# Antibody mutations against ribosomal protein uL24

Target, large ribosomal subunit protein uL24: MAARKAHKLHVKQGDSVQVIAGQDKGKVGQVQRALPQERKVVVEGVNVKTKHRKPQQQGESGQIQTFEAPIDSSNVMLYSNQYACASRIAHTYAEDGRKVRMLKKTGEILD

Starting antibody Fv: VH: QVQLVQSGAEVKKPGSSVKVSCKASGGSFNLAFFHWVRQAPGQGLEWIGRILVLLDLTNYNQKFKGRATITADKSTSTAYMELSSLRSEDTAVYYCARVIPSRTSADIYWGQGTLVTVSS VL: QIQLTQSPSSLSASVGDRVTITCSASSSNENLYWYQQKPGKAPKAWIYYATNLSSGVPSRFSGSGSGTDYTLTISSLQPEDFATYYCQQEDVEGATFGGGTKVEIK

This is the structural model for those sequences.
């Protein structure tokens, strides 16, 4: 197995993020997958591609399917749905001593 | 558990200043917002401002910008609101409220209120 | 700065009535709260994030709405529900309260 030392991403599956660069700039969506080996994320509604699914049975027509392709993790920033803003993160400690992520703009604890 | 105890009632003359304290116990002081809210007799709630203690981040209602100053002292777990250039219309009960921001819930605690009376 | 228009400013109702209070915001976000206040007491958190009941709030209360328009509903008014209700909205620059709705005995 290569990549025991995968890149540490600032976002995790389930986070709300805003796209800050590229053709989808401004879009907000939930992280569906994190891909640390590639420094990429899959975000709901972002980088949507189409592909044709071939007929699998006689008489069945082909279909067009859509899917979200990965984007560079540097192109997203954490998003606060409650405050409707993107924010950088900091790390702090919860009352139980766990190291947690916090949004710098809003003070919200993410973990 | 979480308790907010405010300083006692005050009577002030027009043109002077008042500084109300809000001592917090229980829960995290540093992770909280402390809001200041006032209510004049027979009137509704009016937001004055807030401080996020950890980041020393303040926001003020524009109506009070220049007259209100909100601070926090981490060593005593006490938030403060100072209002200067007092007028008779500043007569109100002043509340502090502690809010810890969370994605799934809001824990909101209120102090008992501090009556500030401004009279000549 | 956020502007909140709360309606009505007061209403008279009988025990058992369905009561609806509205809050119209100048900007759209779901960081909207409802508070109950009785005379001489600090406000109590009642509904947070537009729809979630605070601990101890009876199920006859509900919050709804999105965008700029929000509603607090009491399905069957009880004697302990006569109070003033305030909405509040918060963003990164601050917070604003609505003008309040006083619910009185008919």
């Amino acid at each position: 197995m290569a990549a025991r030392k995968a890149h540490k991403l600032h976002v995790k599956q389930g986070d709300s993020v805003q796209v800050i660069a590229g053709q989808d700039k401004g879009k907000v969506g939930q992280v569906q997958r994190a891909l640390p080996q590639e420094r990429k994320v899959v975000v709901e509604g972002v980088n949507v591609k189409t592909k044709h699914r071939k007929p699998q049975q006689q008489g069945e027509s082909g279909q067009i399917q859509t899917f979200e392709a990965p984007i560079d993790s540097s192109n997203v920033m954490l998003y606060s749905n409650q405050y409707a803003c993107a924010s950088r993160i900091a790390h702090t400690y919860a009352e139980d001593g766990r190291k947690v992520r916090m949004l710098k703009k809003t003070g919200e604890i993410l973990d | 558990q979480v308790q907010l105890v405010q300083s006692g009632a005050e009577v002030k003359k027009p043109g002077s200043s008042v500084k109300v304290s809000c001592k917090a116990s229980g829960g995290s002081f540093n992770l909280a917002f402390f809001h200041w809210v006032r209510q004049a007799p027979g009137q509704g709630l009016e937001w004055i401002g807030r401080i996020l203690v950890l980041l020393d981040l303040t926001n003020y209602n524009q109506k009070f910008k220049g007259r209100a100053t909100i601070t926090a002292d981490k060593s005593t777990s006490t938030a403060y609101m100072e209002l200067s250039s007092l007028r008779s219309e500043d007569t109100a009960v002043y509340y502090c409220a502690r809010v810890i921001p969370s994605r799934t819930s809001a824990d909101i605690y209120w102090g008992q209120g501090t009556l500030v009376t401004v009279s000549s | 700065q956020i502007q909140l228009t709360q309606s009505p400013s007061s209403l008279s109702a009988s025990v058992g009535d369905r009561v609806t209070i509205t809050c119209s915001a100048s900007s759209s976000n779901e960081n909207l709260y409802w508070y109950q206040q009785k005379p001489g007491k600090a406000p109590k958190a009642w509904i947070y994030y537009a729809t979630n009941l605070s601990s101890g709030v009876p199920s006859r209360f509900s919050g709804s709405g999105s965008g700029t328009d929000y509603t607090l509903t009491i399905s069957s008014l009880q004697p302990e529900d006569f109070a003033t209700y305030y909405c509040q909205q918060e963003d990164v620059e601050g917070a604003t309260f609505g003008g309040g709705t006083k619910v009185e005995i008919k």

The site spans target strand residues, including T92 and M102, and loop residues, including Q82, Y83, E95 and K104 to L110. Antibody residues are marked heavy or light and numbered sequentially along each chain; unmarked residues belong to the target.

Every structure and binding outcome here is computed rather than measured. Each round makes one mutation in the parent, the best design so far.

## Round 1: heavy L55R

Problem: Heavy L55 in CDR-H2 rests against M102 and K104. How does arginine fare?

Solution: It scores below the parent. No reliable pose emerges, but a positive charge may sit poorly beside K104.

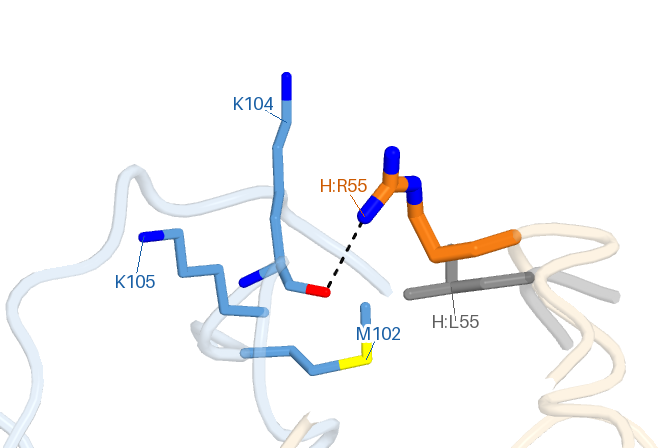
Heavy L55R, with the old side chain gray, the new one orange and target M102, K104 and K105 blue. Only one of the repeated predictions is pictured each time, with dashes for its possible hydrogen bonds; a bond that most other predictions lack is treated as absent in the text.

## Round 2: light N31H

Problem: Light N31 in CDR-L1 grazes Q82 and Y83. What does histidine do?

Solution: It is predicted to impair binding. The pose is uncertain, though the ring may be too bulky here.

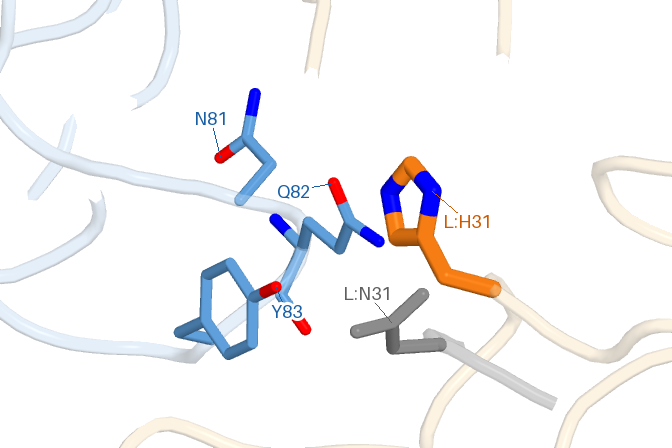
Light N31H with target N81, Q82 and Y83.

## Round 3: heavy L55H

Problem: What if histidine replaces heavy L55 against M102 and K104?

Solution: A weaker binder is expected, with no dependable pose. Both replacements are more polar than leucine, suggesting a preference for hydrophobic contact.

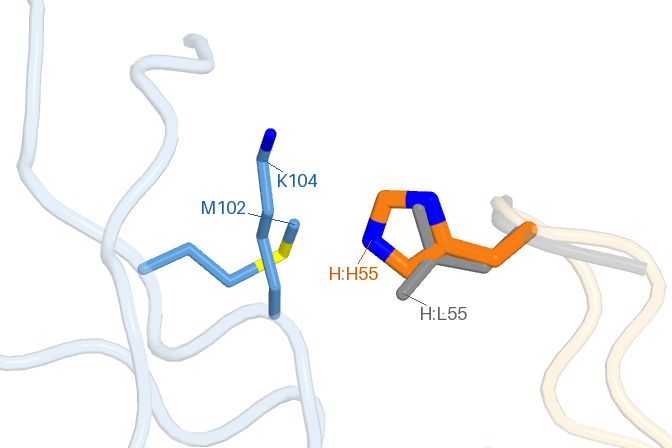
Heavy L55H laid onto the parent's pose, with target M102 and K104.

## Round 4: heavy S102T

Problem: Heavy S102 in CDR-H3 hydrogen-bonds to Q82 through its backbone. How does threonine compare?

Solution: It scores above the parent and is carried forward. Heavy T102 only brushes E108 and I109, but heavy F33 gains contact with G107, heavy L52 meets M102, and the heavy G27 backbone bonds to E95. Heavy S28 stops packing against E95, and heavy L55 leaves M102. The branched side chain may reshape the loop and shift the docking.

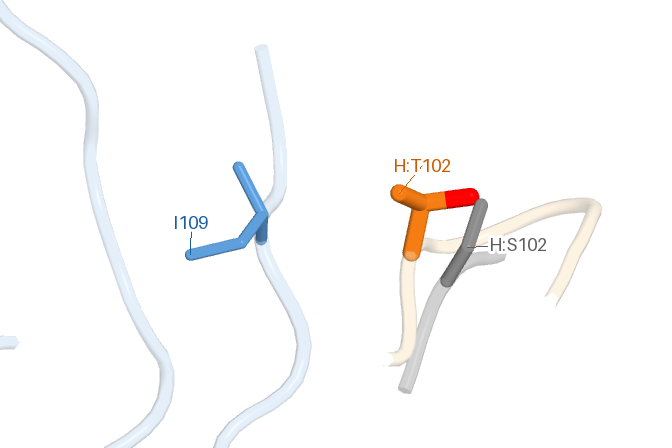
Heavy S102T with target I109.

## Round 5: light E30K

Problem: Light E30 in CDR-L1 scarcely reaches Q82. What follows from reversing its charge?

Solution: The mutation is predicted to improve binding and is kept. Lysine makes no lasting target contact, and the heavy G27 bond to E95 disappears. The contacts do not explain the gain; longer-range electrostatics might.

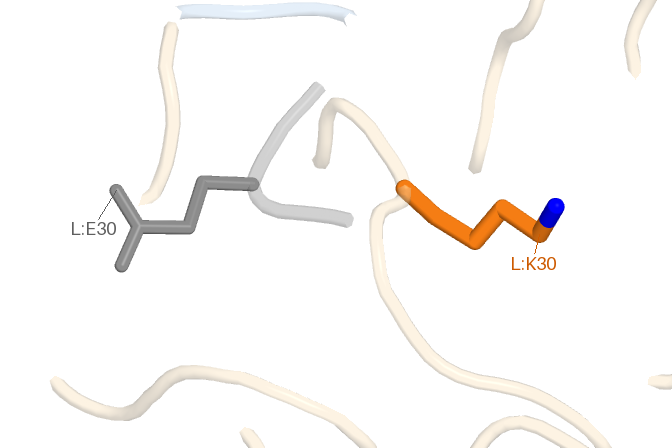
Light E30K, with the parent laid onto the variant's pose and no target residue close enough to draw.

## Round 6: light Y49F

Problem: Light Y49 in CDR-L2 lies against Q82. Does removing its hydroxyl matter?

Solution: The variant scores below the parent. Phenylalanine still meets Q82, and light V92 gains contact with Y83, leaving the decline unexplained. The hydroxyl may suit these polar surroundings.

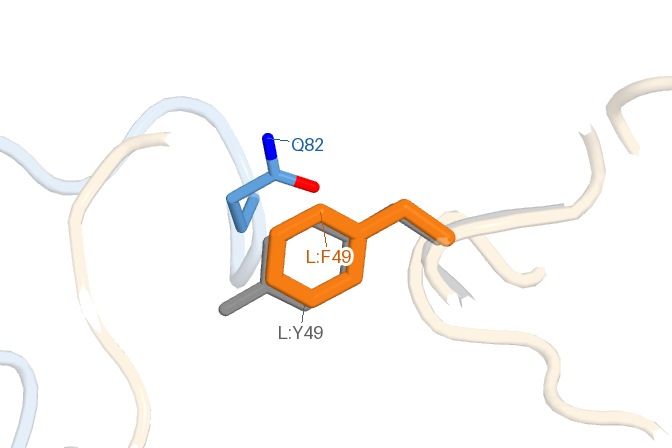
Light Y49F with target Q82.

## Round 7: heavy P101L

Problem: Heavy P101 in CDR-H3 contacts G107 and E108 and shares a backbone hydrogen bond with I109. What does leucine change?

Solution: This variant is expected to be a stronger binder and becomes the parent. Leucine keeps the I109 bond and E108 contact while trading G107 for Y83, and heavy N30 gains a hydrogen bond to T92. Reaching the aromatic ring with a longer side chain plausibly helps.

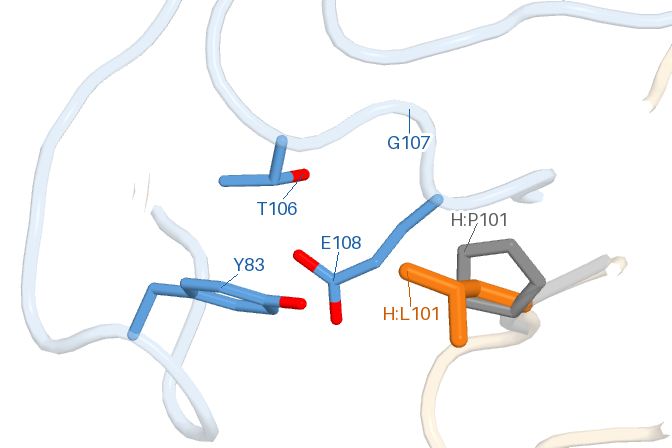
Heavy P101L with target Y83, T106, G107 and E108.

## Round 8: light N31W

Problem: Light N31 now hydrogen-bonds to Q82 and nestles against Q82 and Y83. How does tryptophan fare?

Solution: It is predicted to impair binding. It touches both residues but loses the hydrogen bond, while the heavy R103 backbone gains one to Q82. The large ring may crowd this target loop.

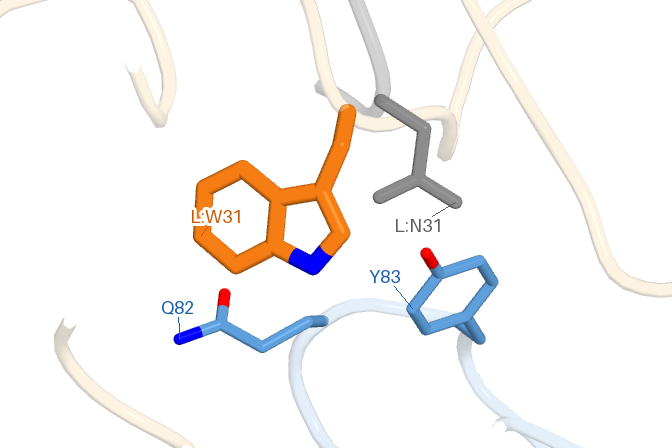
Light N31W with target Q82 and Y83.

## Round 9: light N31Y

Problem: What if tyrosine takes the place of light N31 beside Q82 and Y83?

Solution: The result scores below the parent. Tyrosine retains only the packing against Q82. Like histidine and tryptophan, it probably needs too much room.

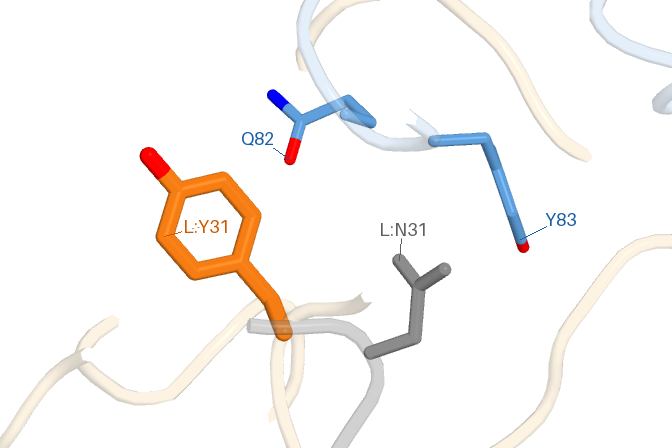
Light N31Y with target Q82 and Y83.

## Round 10: heavy L57Y

Problem: Heavy L57 in CDR-H2 skims K104. What does tyrosine do there?

Solution: Predicted binding is about the same, so the parent stays. Although heavy R103 gains a salt bridge with D15, tyrosine still only skims K104, suggesting a peripheral position.

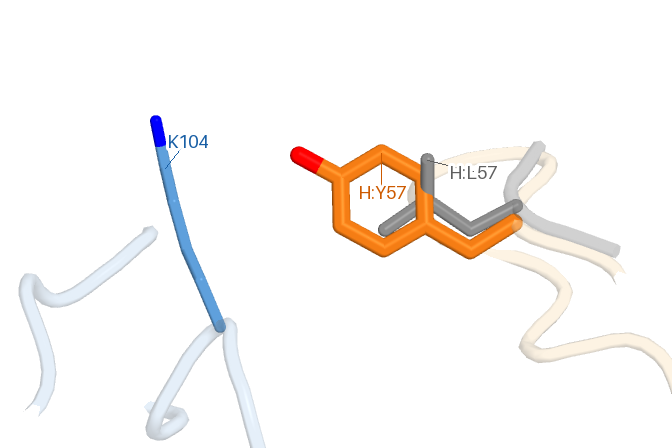
Heavy L57Y with target K104.

## Round 11: heavy I100D

Problem: Heavy I100 in CDR-H3 makes marginal contact with I109. How does aspartate compare?

Solution: It is expected to make a far weaker binder, and no trustworthy pose emerges. Isoleucine may support the loop through hydrophobic packing, a role that a charged group would fill poorly.

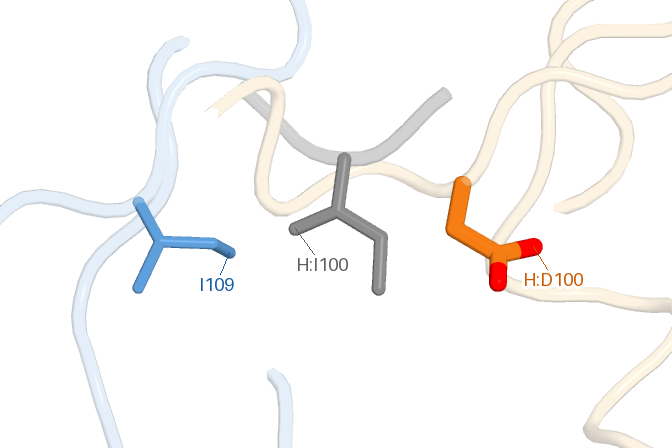
Heavy I100D with target I109.

## Round 12: light N29S

Problem: Light N29 in CDR-L1 has no consistent target contact. What happens with serine?

Solution: It scores about level with the parent and is not kept. Serine also lacks a steady partner, which likely explains the tie.

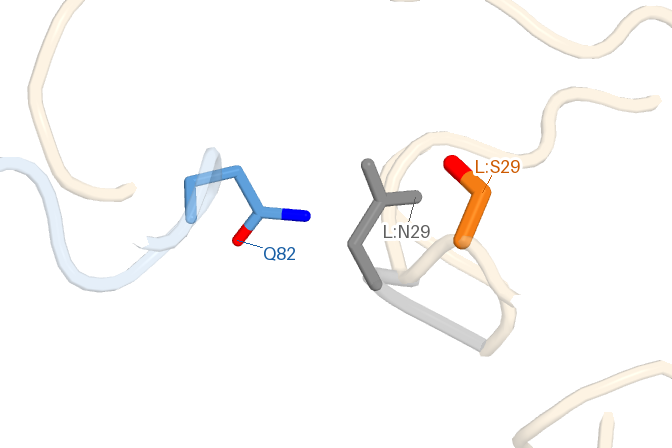
Light N29S with target Q82.

## Round 13: heavy L101K

Problem: Heavy L101 touches Y83 and E108 and bonds backbone to backbone with I109. How does lysine fare?

Solution: Predicted binding hardly changes, and leucine stays. Lysine preserves the E108 contact and I109 bond, and hydrogen-bonds to Y83 and the T106 backbone. Light N31 gains a bond to the Q82 backbone, while heavy S28 loses its bond to E95. Polar contacts may compensate for leucine's packing.

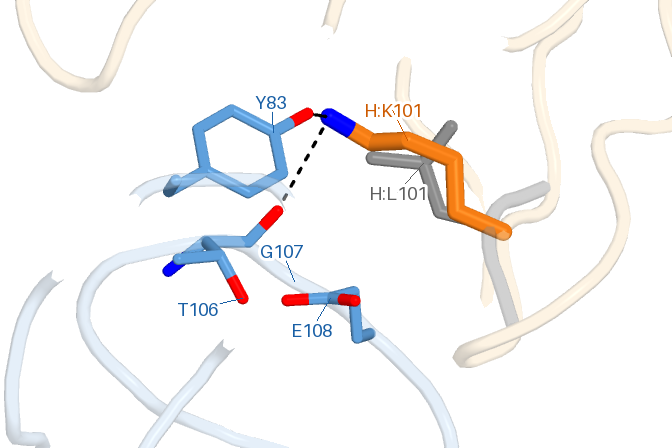
Heavy L101K with target Y83, T106, G107 and E108.

## Round 14: light N31A

Problem: Light N31 bonds to Q82 and contacts both Q82 and Y83. What does trimming it to alanine do?

Solution: The variant roughly ties with the parent, which is retained. Alanine touches Y83 and shares a backbone hydrogen bond with Q82, and the heavy R103 backbone also bonds to Q82. Small size seems to matter more than the amide.

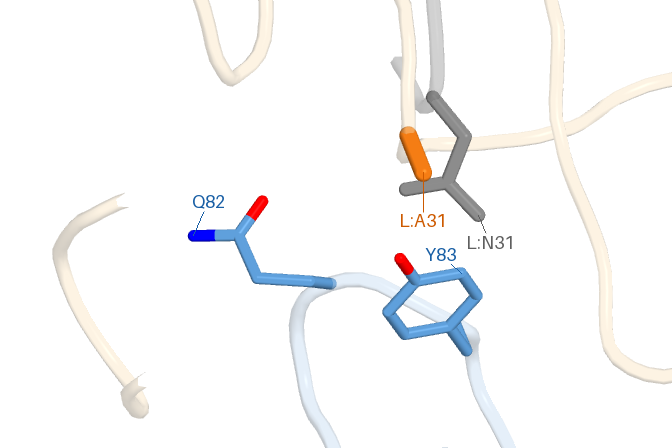
Light N31A with target Q82 and Y83.

## Round 15: light D91N

Problem: Light D91 in CDR-L3 just reaches Y83. Does removing its charge matter?

Solution: Similar binding is expected, so aspartate remains. Asparagine's contact is equally faint, suggesting that the charge contributes little.

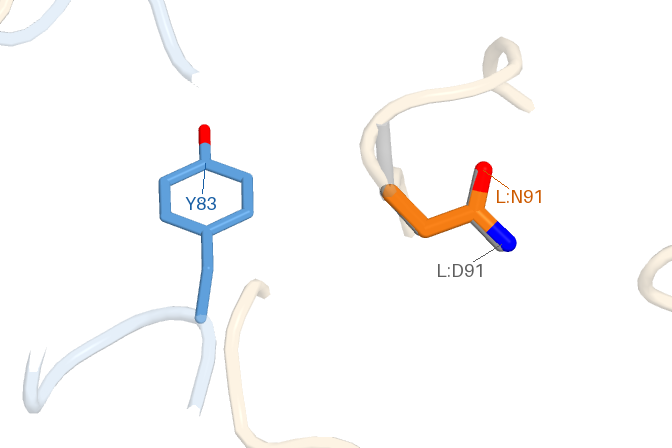
Light D91N with target Y83.

## Round 16: light N29H

Problem: Light N29 lacks a stable partner on the target. What does histidine change?

Solution: It scores about the same, and the parent stands. Histidine finds no partner either, so this position probably lies outside the interface.

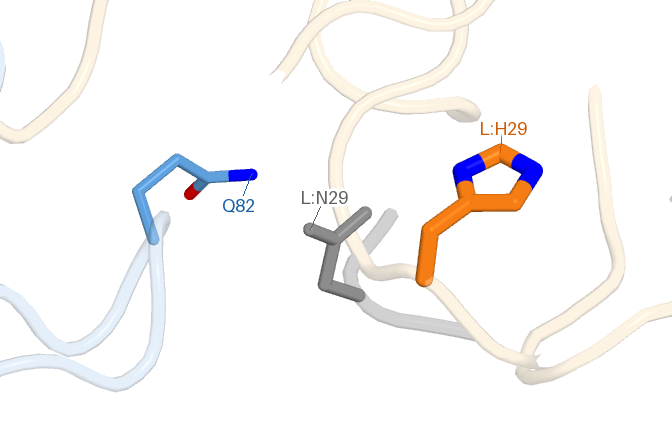
Light N29H with target Q82.

## What this target wants

The best design carries heavy S102T, heavy P101L and light E30K. It is expected to be a far stronger binder than the start, and its interface is predicted with confidence.

Final design: VH: QVQLVQSGAEVKKPGSSVKVSCKASGGSFNLAFFHWVRQAPGQGLEWIGRILVLLDLTNYNQKFKGRATITADKSTSTAYMELSSLRSEDTAVYYCARVILTRTSADIYWGQGTLVTVSS VL: QIQLTQSPSSLSASVGDRVTITCSASSSNKNLYWYQQKPGKAPKAWIYYATNLSSGVPSRFSGSGSGTDYTLTISSLQPEDFATYYCQQEDVEGATFGGGTKVEIK

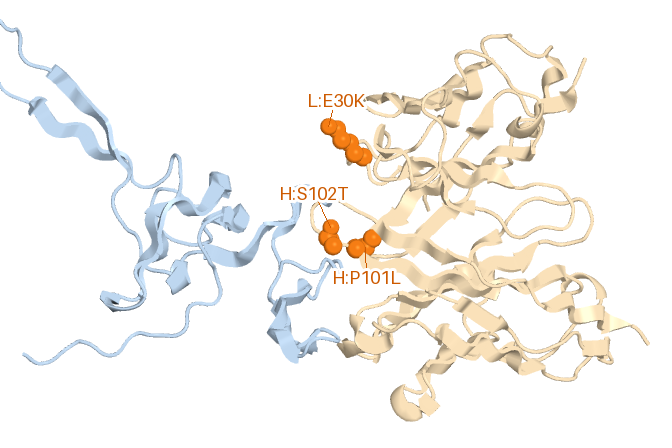
The final complex, with the target pale blue, the binder pale orange and side chains that differ from the start as orange spheres.

The predictions favor hydrophobic side chains over the target's strands and adjoining loop. Heavy L52, L54 and L55 together cover T92, M102, K104 and G107, while heavy F33 meets T106 and G107 and heavy L31 meets I109. In CDR-H3, they favor isoleucine at heavy 100, threonine at heavy 102, and leucine or lysine at heavy 101, where the side chain reaches Y83 and the backbone pairs with I109.

Around Q82 and Y83, the favored arrangement has tyrosine at light 49, a small residue at light 31, and light E90 hydrogen-bonded to Y83. Lysine is preferred to glutamate at light 30, although its bond to Q82 in the final model uses only its backbone.

The predictions argue against aspartate at heavy 100, arginine or histidine at heavy 55, aromatic rings at light 31, and removing the hydroxyl of light Y49.